Researcher: The target is an archaeal winged helix-turn-helix transcription repressor HrcA DNA-binding domain-containing protein.

Target sequence: METRLKKLDEIGLETSAFKVLCLLSFNNRPLKPLEIAEWISEKPSTVRARLSELKEYDLVLSTPEGYLSRLNQYDMLMKLYRELKKELCS

Starting nanobody, numbered sequentially along the chain: QVQLQESGGGLVQAGGSLRLSCTASGRSISDFSMGWFRQAPGKEREFVATVSGSGGSTDYADSVKGRFTISRDNAKNTVYLQMNSLKPEDTAVYYCAALEGEDSTEEGDYDYWGQGTQVTVSS

Here is the predicted structure of the unmutated complex.
Amino acid sequence: METRLKKLDEIGLETSAFKVLCLLSFNNRPLKPLEIAEWISEKPSTVRARLSELKEYDLVLSTPEGYLSRLNQYDMLMKLYRELKKELCS
Amino acid sequence: QVQLQESGGGLVQAGGSLRLSCTASGRSISDFSMGWFRQAPGKEREFVATVSGSGGSTDYADSVKGRFTISRDNAKNTVYLQMNSLKPEDTAVYYCAALEGEDSTEEGDYDYWGQGTQVTVSS
Repeated sequence: METRLKKLDEIGLETSAFKVLCLLSFNNRPLKPLEIAEWISEKPSTVRARLSELKEYDLVLSTPEGYLSRLNQYDMLMKLYRELKKELCS
Repeated sequence: QVQLQESGGGLVQAGGSLRLSCTASGRSISDFSMGWFRQAPGKEREFVATVSGSGGSTDYADSVKGRFTISRDNAKNTVYLQMNSLKPEDTAVYYCAALEGEDSTEEGDYDYWGQGTQVTVSS
């Protein structure tokens, strides 16, 4: 859990990796790369590359039905909060 | 879009061999990277082997390297898994899967799946 949160903080808010992670974290079902690509308007190959990176960070898991986030909505909202605090304190 | 059907599973003694087949209908397998996965009782589905659509390159899980061979026959719309030197640990349901694009060892990347065929290796 703590290691995952450190890896989450390394992902920029304006990256396609974060968009993929957000989509998975706010949905209650596994999503296939093709579904994800359609939702975020990216190529399926780009989405599969981002999913591979996220899996290396232990932020998502692969199942036969697609990918799931290992993070809950609270973890994602806390990421946004931490980024906001940085901006306000600088 | 594409339907996959596995066959060739069964009971075999340790040290024996089996050849699994996966026949596709609806579309040509030349459009796909093809893979075999397996799931033992109480365990997660795991990668076994892949063959890419372009160039025919293959990849294998470490636990099966040297014993299993994946091949494709586009003319018969069929992918094969030759399993030699079988061990009780190879007992599982074996699934065929298809993916448009580059092959992958991740089950979540595969779009189409067969129903599975049981392989049981007795000691």

Modeller: All structures and binding outcomes here are computed predictions, not measurements.

Researcher: Is binding to the target diminished in the nanobody's G108R/Y110F variant?

Modeller: Yes, predicted binding is greatly diminished. In the starting CDR3 loop, the G108 backbone hydrogen-bonds to target S62 and T63, and the Y110 backbone to target K32. The variant has no reliable binding pose. Arginine may not fit where glycine approaches so closely, though either swap could be responsible. The starting design remains the current lead.

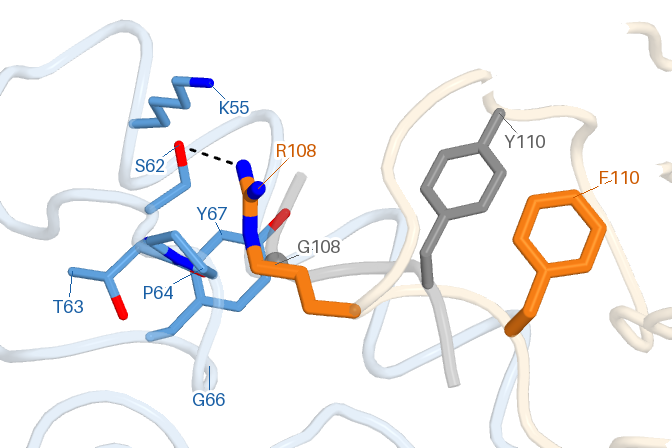
G108R/Y110F near target S62, T63 and Y67, with old side chains gray, new ones orange and target residues blue. Each close-up shows one of several predicted models, with close polar atoms joined by dashes; the text goes by what most predictions agree on, which may be fewer bonds.

Researcher: Would dropping E100W/D109E mean missing a better binder?

Modeller: No, drop it; predicted binding declines steeply. Binder E100 only grazes target R48, while D109 rests against target R48 and Y67 and hydrogen-bonds to the tyrosine. The variant cannot be placed with confidence. A longer acid might misalign that bond, or tryptophan might crowd the loop.

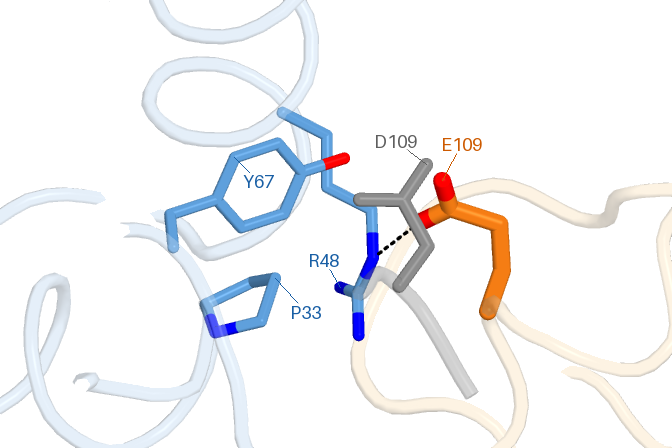
D109E with target P33, R48 and Y67.

Researcher: What verdict would you give E106I/Y110P?

Modeller: Unfavourable; modelled binding goes far down, and no dependable complex emerges. Binder E106 forms a salt bridge with K55 on a target helix, which isoleucine cannot do. Proline also restricts the backbone and removes its amide hydrogen, potentially disturbing the bond to target K32.

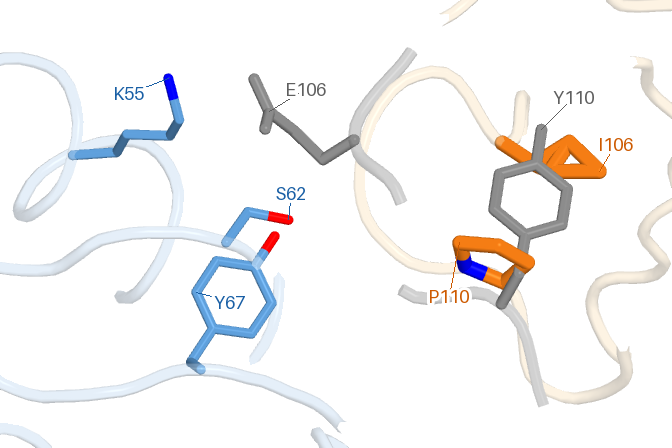
E106I/Y110P laid onto the earlier pose, with target K55, S62 and Y67.

Researcher: Is it correct to say that D103I/E107L outperforms the current lead?

Modeller: Yes, it is predicted to bind better and becomes the current lead. Binder E107 lay against target S62, T63 and P64. Leucine keeps the packing on the last two, and its backbone hydrogen-bonds to S62. A nonpolar side chain plausibly suits the proline ring better than an acid does. Binder position 103 has no stable contact before or after, but could contribute indirectly.

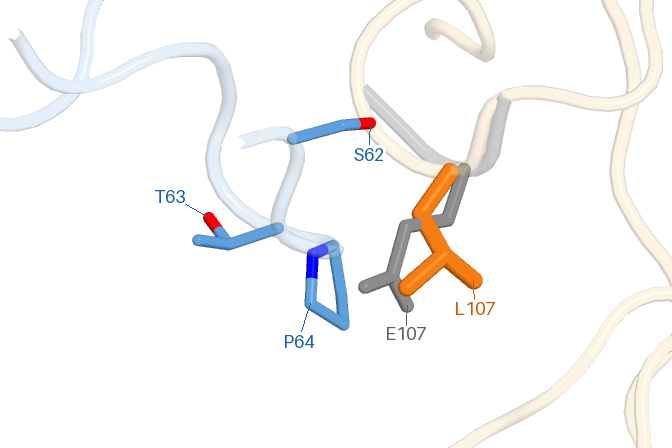
E107L with target S62, T63 and P64.

Researcher: Will the target be bound less tightly after G108T/D111V?

Modeller: Yes, far less tightly in the prediction, with no trustworthy pose. Binder G108 pairs backbone to backbone with T63 on a target strand, and D111 leans on target L34. Valine might seem a good partner for leucine, but it removes a charge, while branched threonine may obstruct the strand pairing.

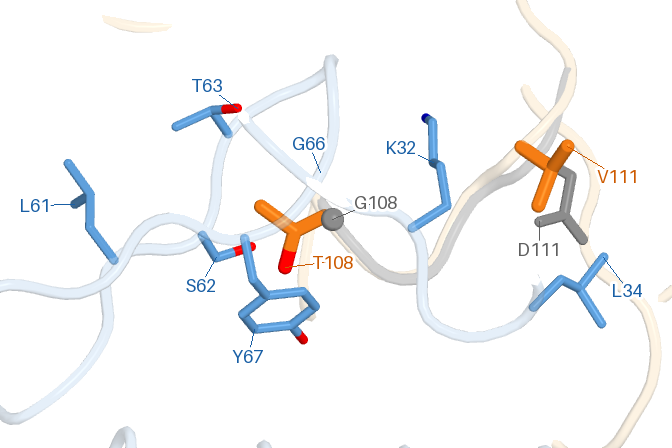
G108T/D111V overlaid on the earlier pose, with target L34, S62 and T63.

Researcher: Does L99Y/E106Q diminish binding?

Modeller: Yes, computed binding is much diminished. Binder L99 touches target R48, and E106 now hydrogen-bonds to target S62 besides pairing with K55. The variant has no convincing placement. Glutamine keeps glutamate's shape without its charge, so a lost salt bridge is one possible cause and tyrosine's bulk another.

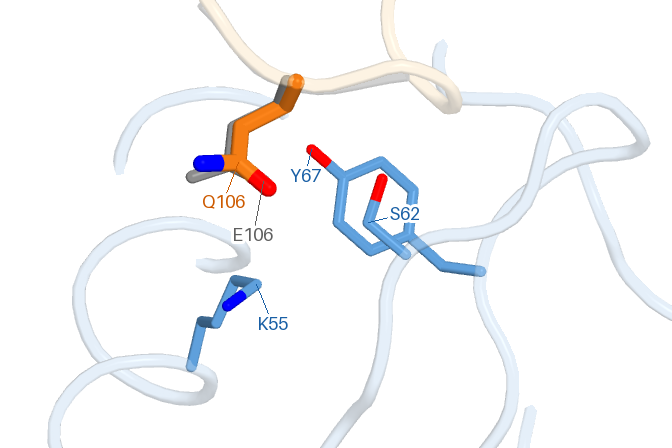
E106Q with target K55, S62 and Y67.

Researcher: If I leave G108D/D111S off the panel, do I miss a better binder?

Modeller: No, binding is expected to fall sharply. The current lead uses G108 to bond with target S62 and T63, and D111 to touch target L34. The new contacts are too uncertain to read, but another poor result with a side chain at binder position 108 suggests that glycine's small size or flexibility matters.

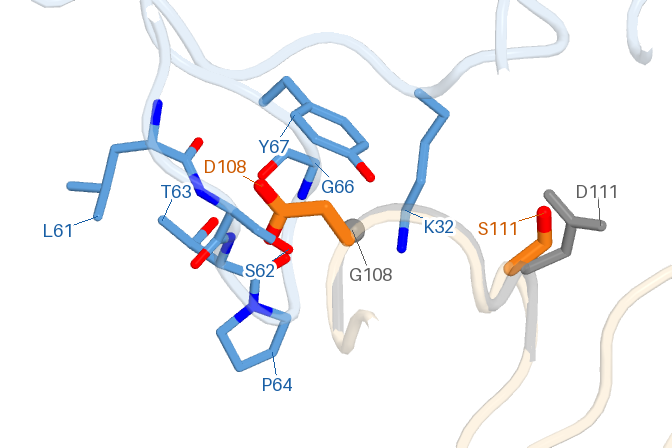
G108D/D111S placed on the earlier pose, with target K32, S62 and T63.

Researcher: How would you judge E106Q/D109V?

Modeller: Unfavourably; predicted binding drops a long way, leaving no credible pose. This step removes both the acid paired with target K55 and the acid that lies against target R48 and bonds to Y67. Neutral replacements probably suit that basic surface less well, and valine's side chain cannot hydrogen-bond.

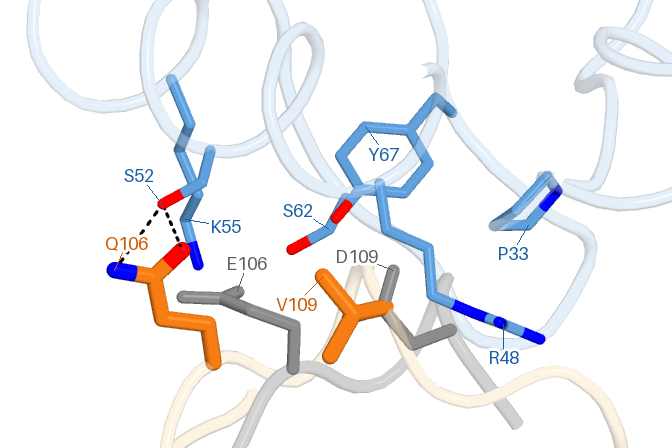
E106Q/D109V with target R48, K55, S62 and Y67.

Researcher: Does L99A/E102D outperform the current lead?

Modeller: It does in the prediction, and both swaps carry forward. Alanine gives up the contact binder L99 had with target R48, while D102 gains a backbone hydrogen bond to that arginine, where E102 had no lasting contact. The binder's I103 backbone also bonds to it, and D109 adds a salt bridge. Binder E100 settles against target L34. The shorter side chains may let the loop close around the arginine, though neither can be credited alone.

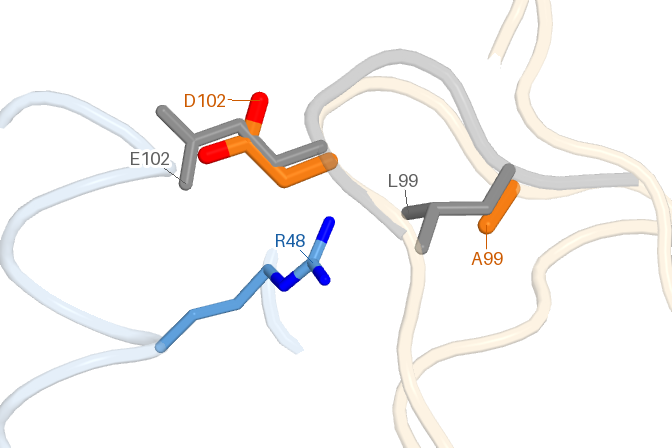
L99A/E102D with target R48.

Researcher: Will G101Q/E106Q loosen the hold on the target?

Modeller: Yes, the modelled hold is much looser. Binder G101 hardly reached target R48, whereas Q101 packs against it and hydrogen-bonds to it. But binder E100 and D102 lose their backbone bonds to that arginine, and E100 leaves target L34. Binder Q106 still touches target K55, without the salt bridge or the bond to S62. The local gain apparently cannot repay those losses.

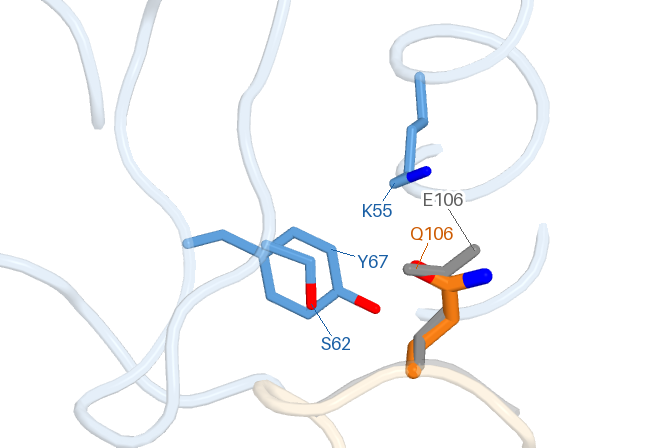
E106Q beside target K55, S62 and Y67.

Researcher: Is binding diminished with D102N/D109E?

Modeller: Yes, heavily, according to the prediction, which finds no reliable arrangement. Binder D102 and D109 both engage target R48, and D109 also bonds to target Y67. These swaps look conservative, but removing one charge and lengthening the other side chain may upset a closely fitted network.

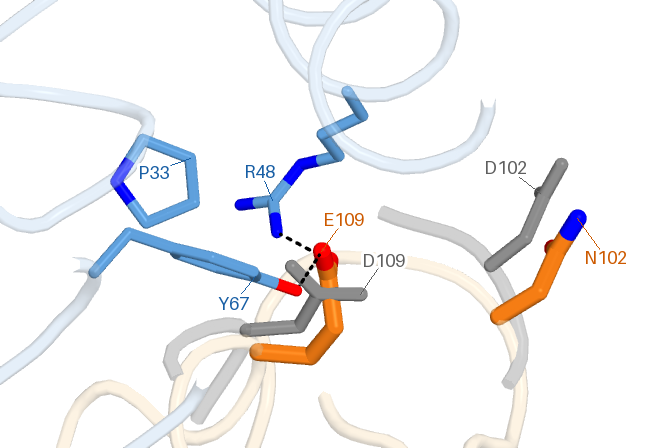
D102N/D109E with target P33, R48 and Y67.

Researcher: Would setting aside E106I/L107F cost me a better binder?

Modeller: No, predicted binding is far weaker, and the pose is unresolved. Isoleucine cannot reproduce binder E106's polar bonds to target K55 and S62. Phenylalanine may also fit target T63 and P64 less well than leucine, but this step cannot separate the two effects.

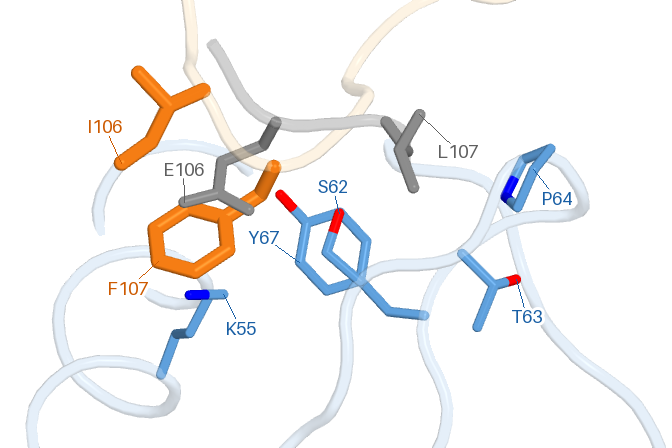
E106I/L107F superimposed on the earlier pose, with target K55, S62, T63 and P64.

Researcher: What is your verdict on E106D/L107E?

Modeller: Unfavourable; computed binding falls steeply, with no dependable pose. Aspartate keeps the charge facing target K55 but has less reach, and glutamate returns an acid to the surface of target T63 and P64. The starting design accommodated E107, so the combination or the changed loop may be the difficulty.

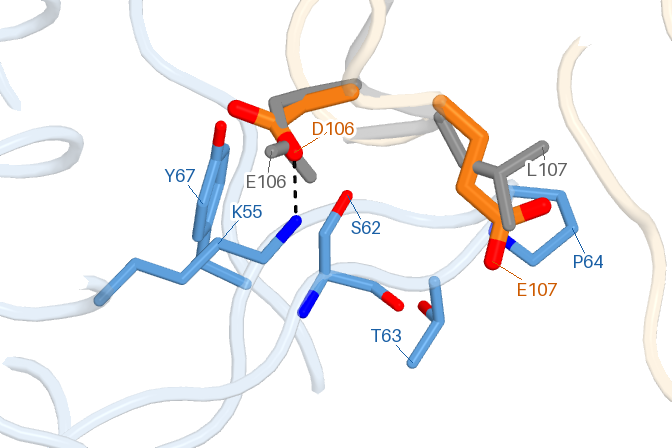
E106D/L107E with target K55, S62, T63 and P64.

Researcher: Is it fair to say that L107M/D111E outperforms the current lead?

Modeller: Yes, predicted binding improves, and it becomes the current lead. Like leucine, binder M107 lies against target T63 and P64 with a backbone bond to S62. Binder E111 touches target L34 as aspartate did. The contacts are unchanged, so they do not explain the gain.

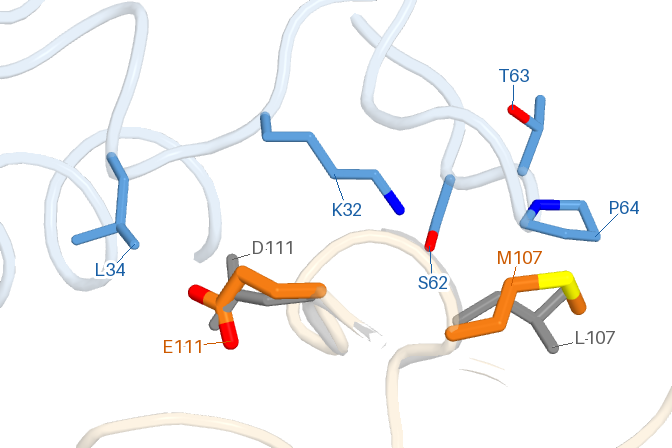
L107M/D111E with target L34, S62, T63 and P64.

Researcher: Will the target be held less tightly after G108F/E111F?

Modeller: Yes, far less tightly, as modelled. Aromatic rings replace the glycine bonded to target S62 and T63 and the acid beside target L34, and no convincing complex results. Crowding at the strand is a reasonable guess, though the lost charge could matter too.

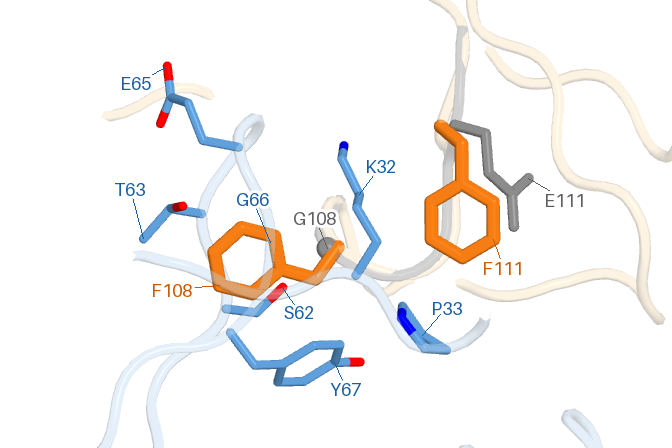
G108F/E111F laid onto the earlier pose, with target K32, S62, T63 and Y67.

Researcher: Is binding diminished in the M107S/E111R variant?

Modeller: Yes, a large loss is predicted, and its placement is uncertain. Serine offers much less surface than methionine for target T63 and P64. Arginine reverses the charge beside target L34 and might be repelled by nearby target K32.

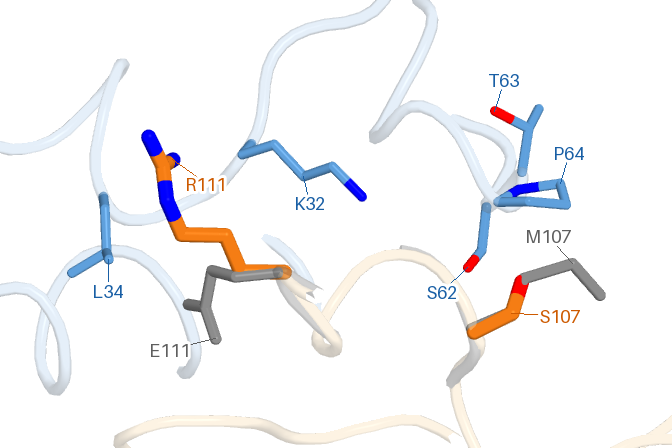
M107S/E111R overlaid on the earlier pose, with target K32, L34, T63 and P64.

Researcher: Would dropping S54D/E106D mean missing a better binder?

Modeller: No, it is predicted to bind about the same, so the current lead stays. Binder position 54, in CDR2, makes no persistent contact either way. Binder D106 loses glutamate's contacts with target S62 but keeps the salt bridge to K55. That suggests charge matters more than length here, and that aspartate alone may not explain the E106D/L107E result.

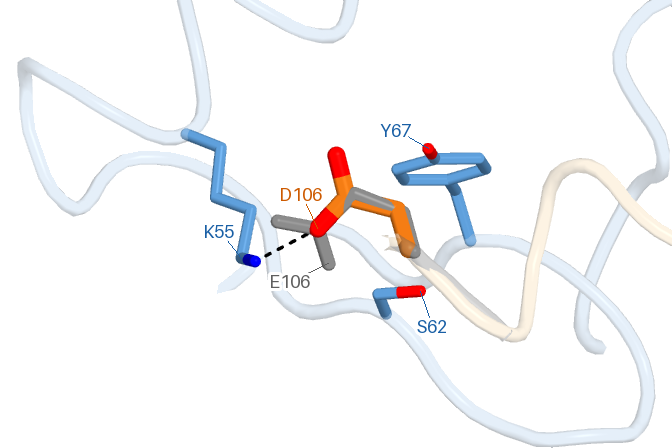
E106D with target K55, S62 and Y67.

Researcher: What verdict does D102W/E111A get?

Modeller: Unfavourable; expected binding goes far down, without a trustworthy pose. Binder D102 bonds to target R48 through its backbone, but a bulky tryptophan could still distort that part of the loop. Alanine removes the charge and most of the side chain that met target L34.

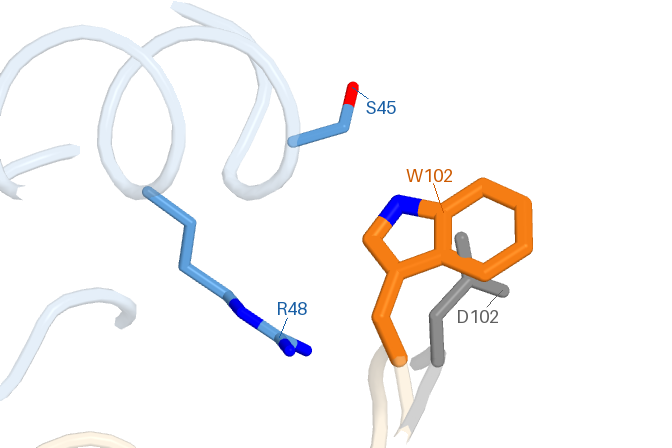
D102W placed on the earlier pose, with target S45 and R48.

Researcher: Which design comes out best overall?

Modeller: The one carrying L99A/E102D/D103I/E107M/D111E. It is predicted to bind far better than the start, with moderate confidence in its interface.

Its sequence is: QVQLQESGGGLVQAGGSLRLSCTASGRSISDFSMGWFRQAPGKEREFVATVSGSGGSTDYADSVKGRFTISRDNAKNTVYLQMNSLKPEDTAVYYCAAAEGDISTEMGDYEYWGQGTQVTVSS

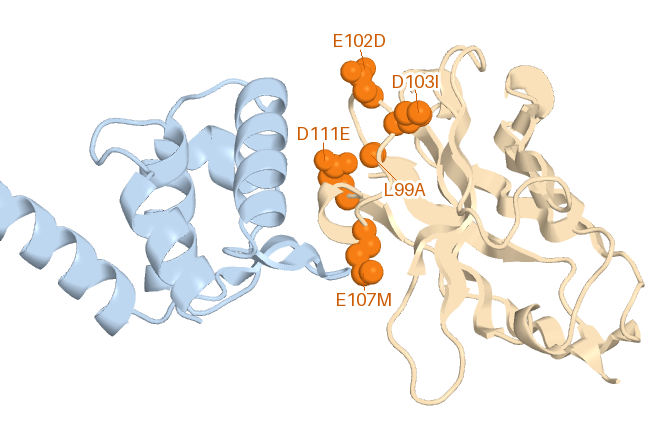
The whole final complex, with the target pale blue, the binder pale orange and side chains that differ from the start as orange spheres.

Researcher: What does this target want from a binder?

Modeller: The predictions favour an acidic CDR3 that meets the target's basic helix residues and lays its backbone along the strand at target S62 and T63. Binder position 106 prefers an acid for target K55, and position 109 aspartate for target R48 and Y67. Between them, the favoured choices are leucine or methionine at 107, against target T63 and P64, and glycine at 108.

The backbones of binder E100, D102 and I103 hold target R48, an arrangement seen with a small alanine at binder position 99. The binder's Y110 backbone bonds to target K32, an acid at 111 sits against target L34, and framework R45 and W113 contact target P64.

The predictions argue against adding a side chain at binder position 108, neutralising 106 or 111, and replacing D102, D109 or Y110. Every step paired two swaps, so these preferences are inferences, best supported where different combinations agree, as at 106, 108 and 109.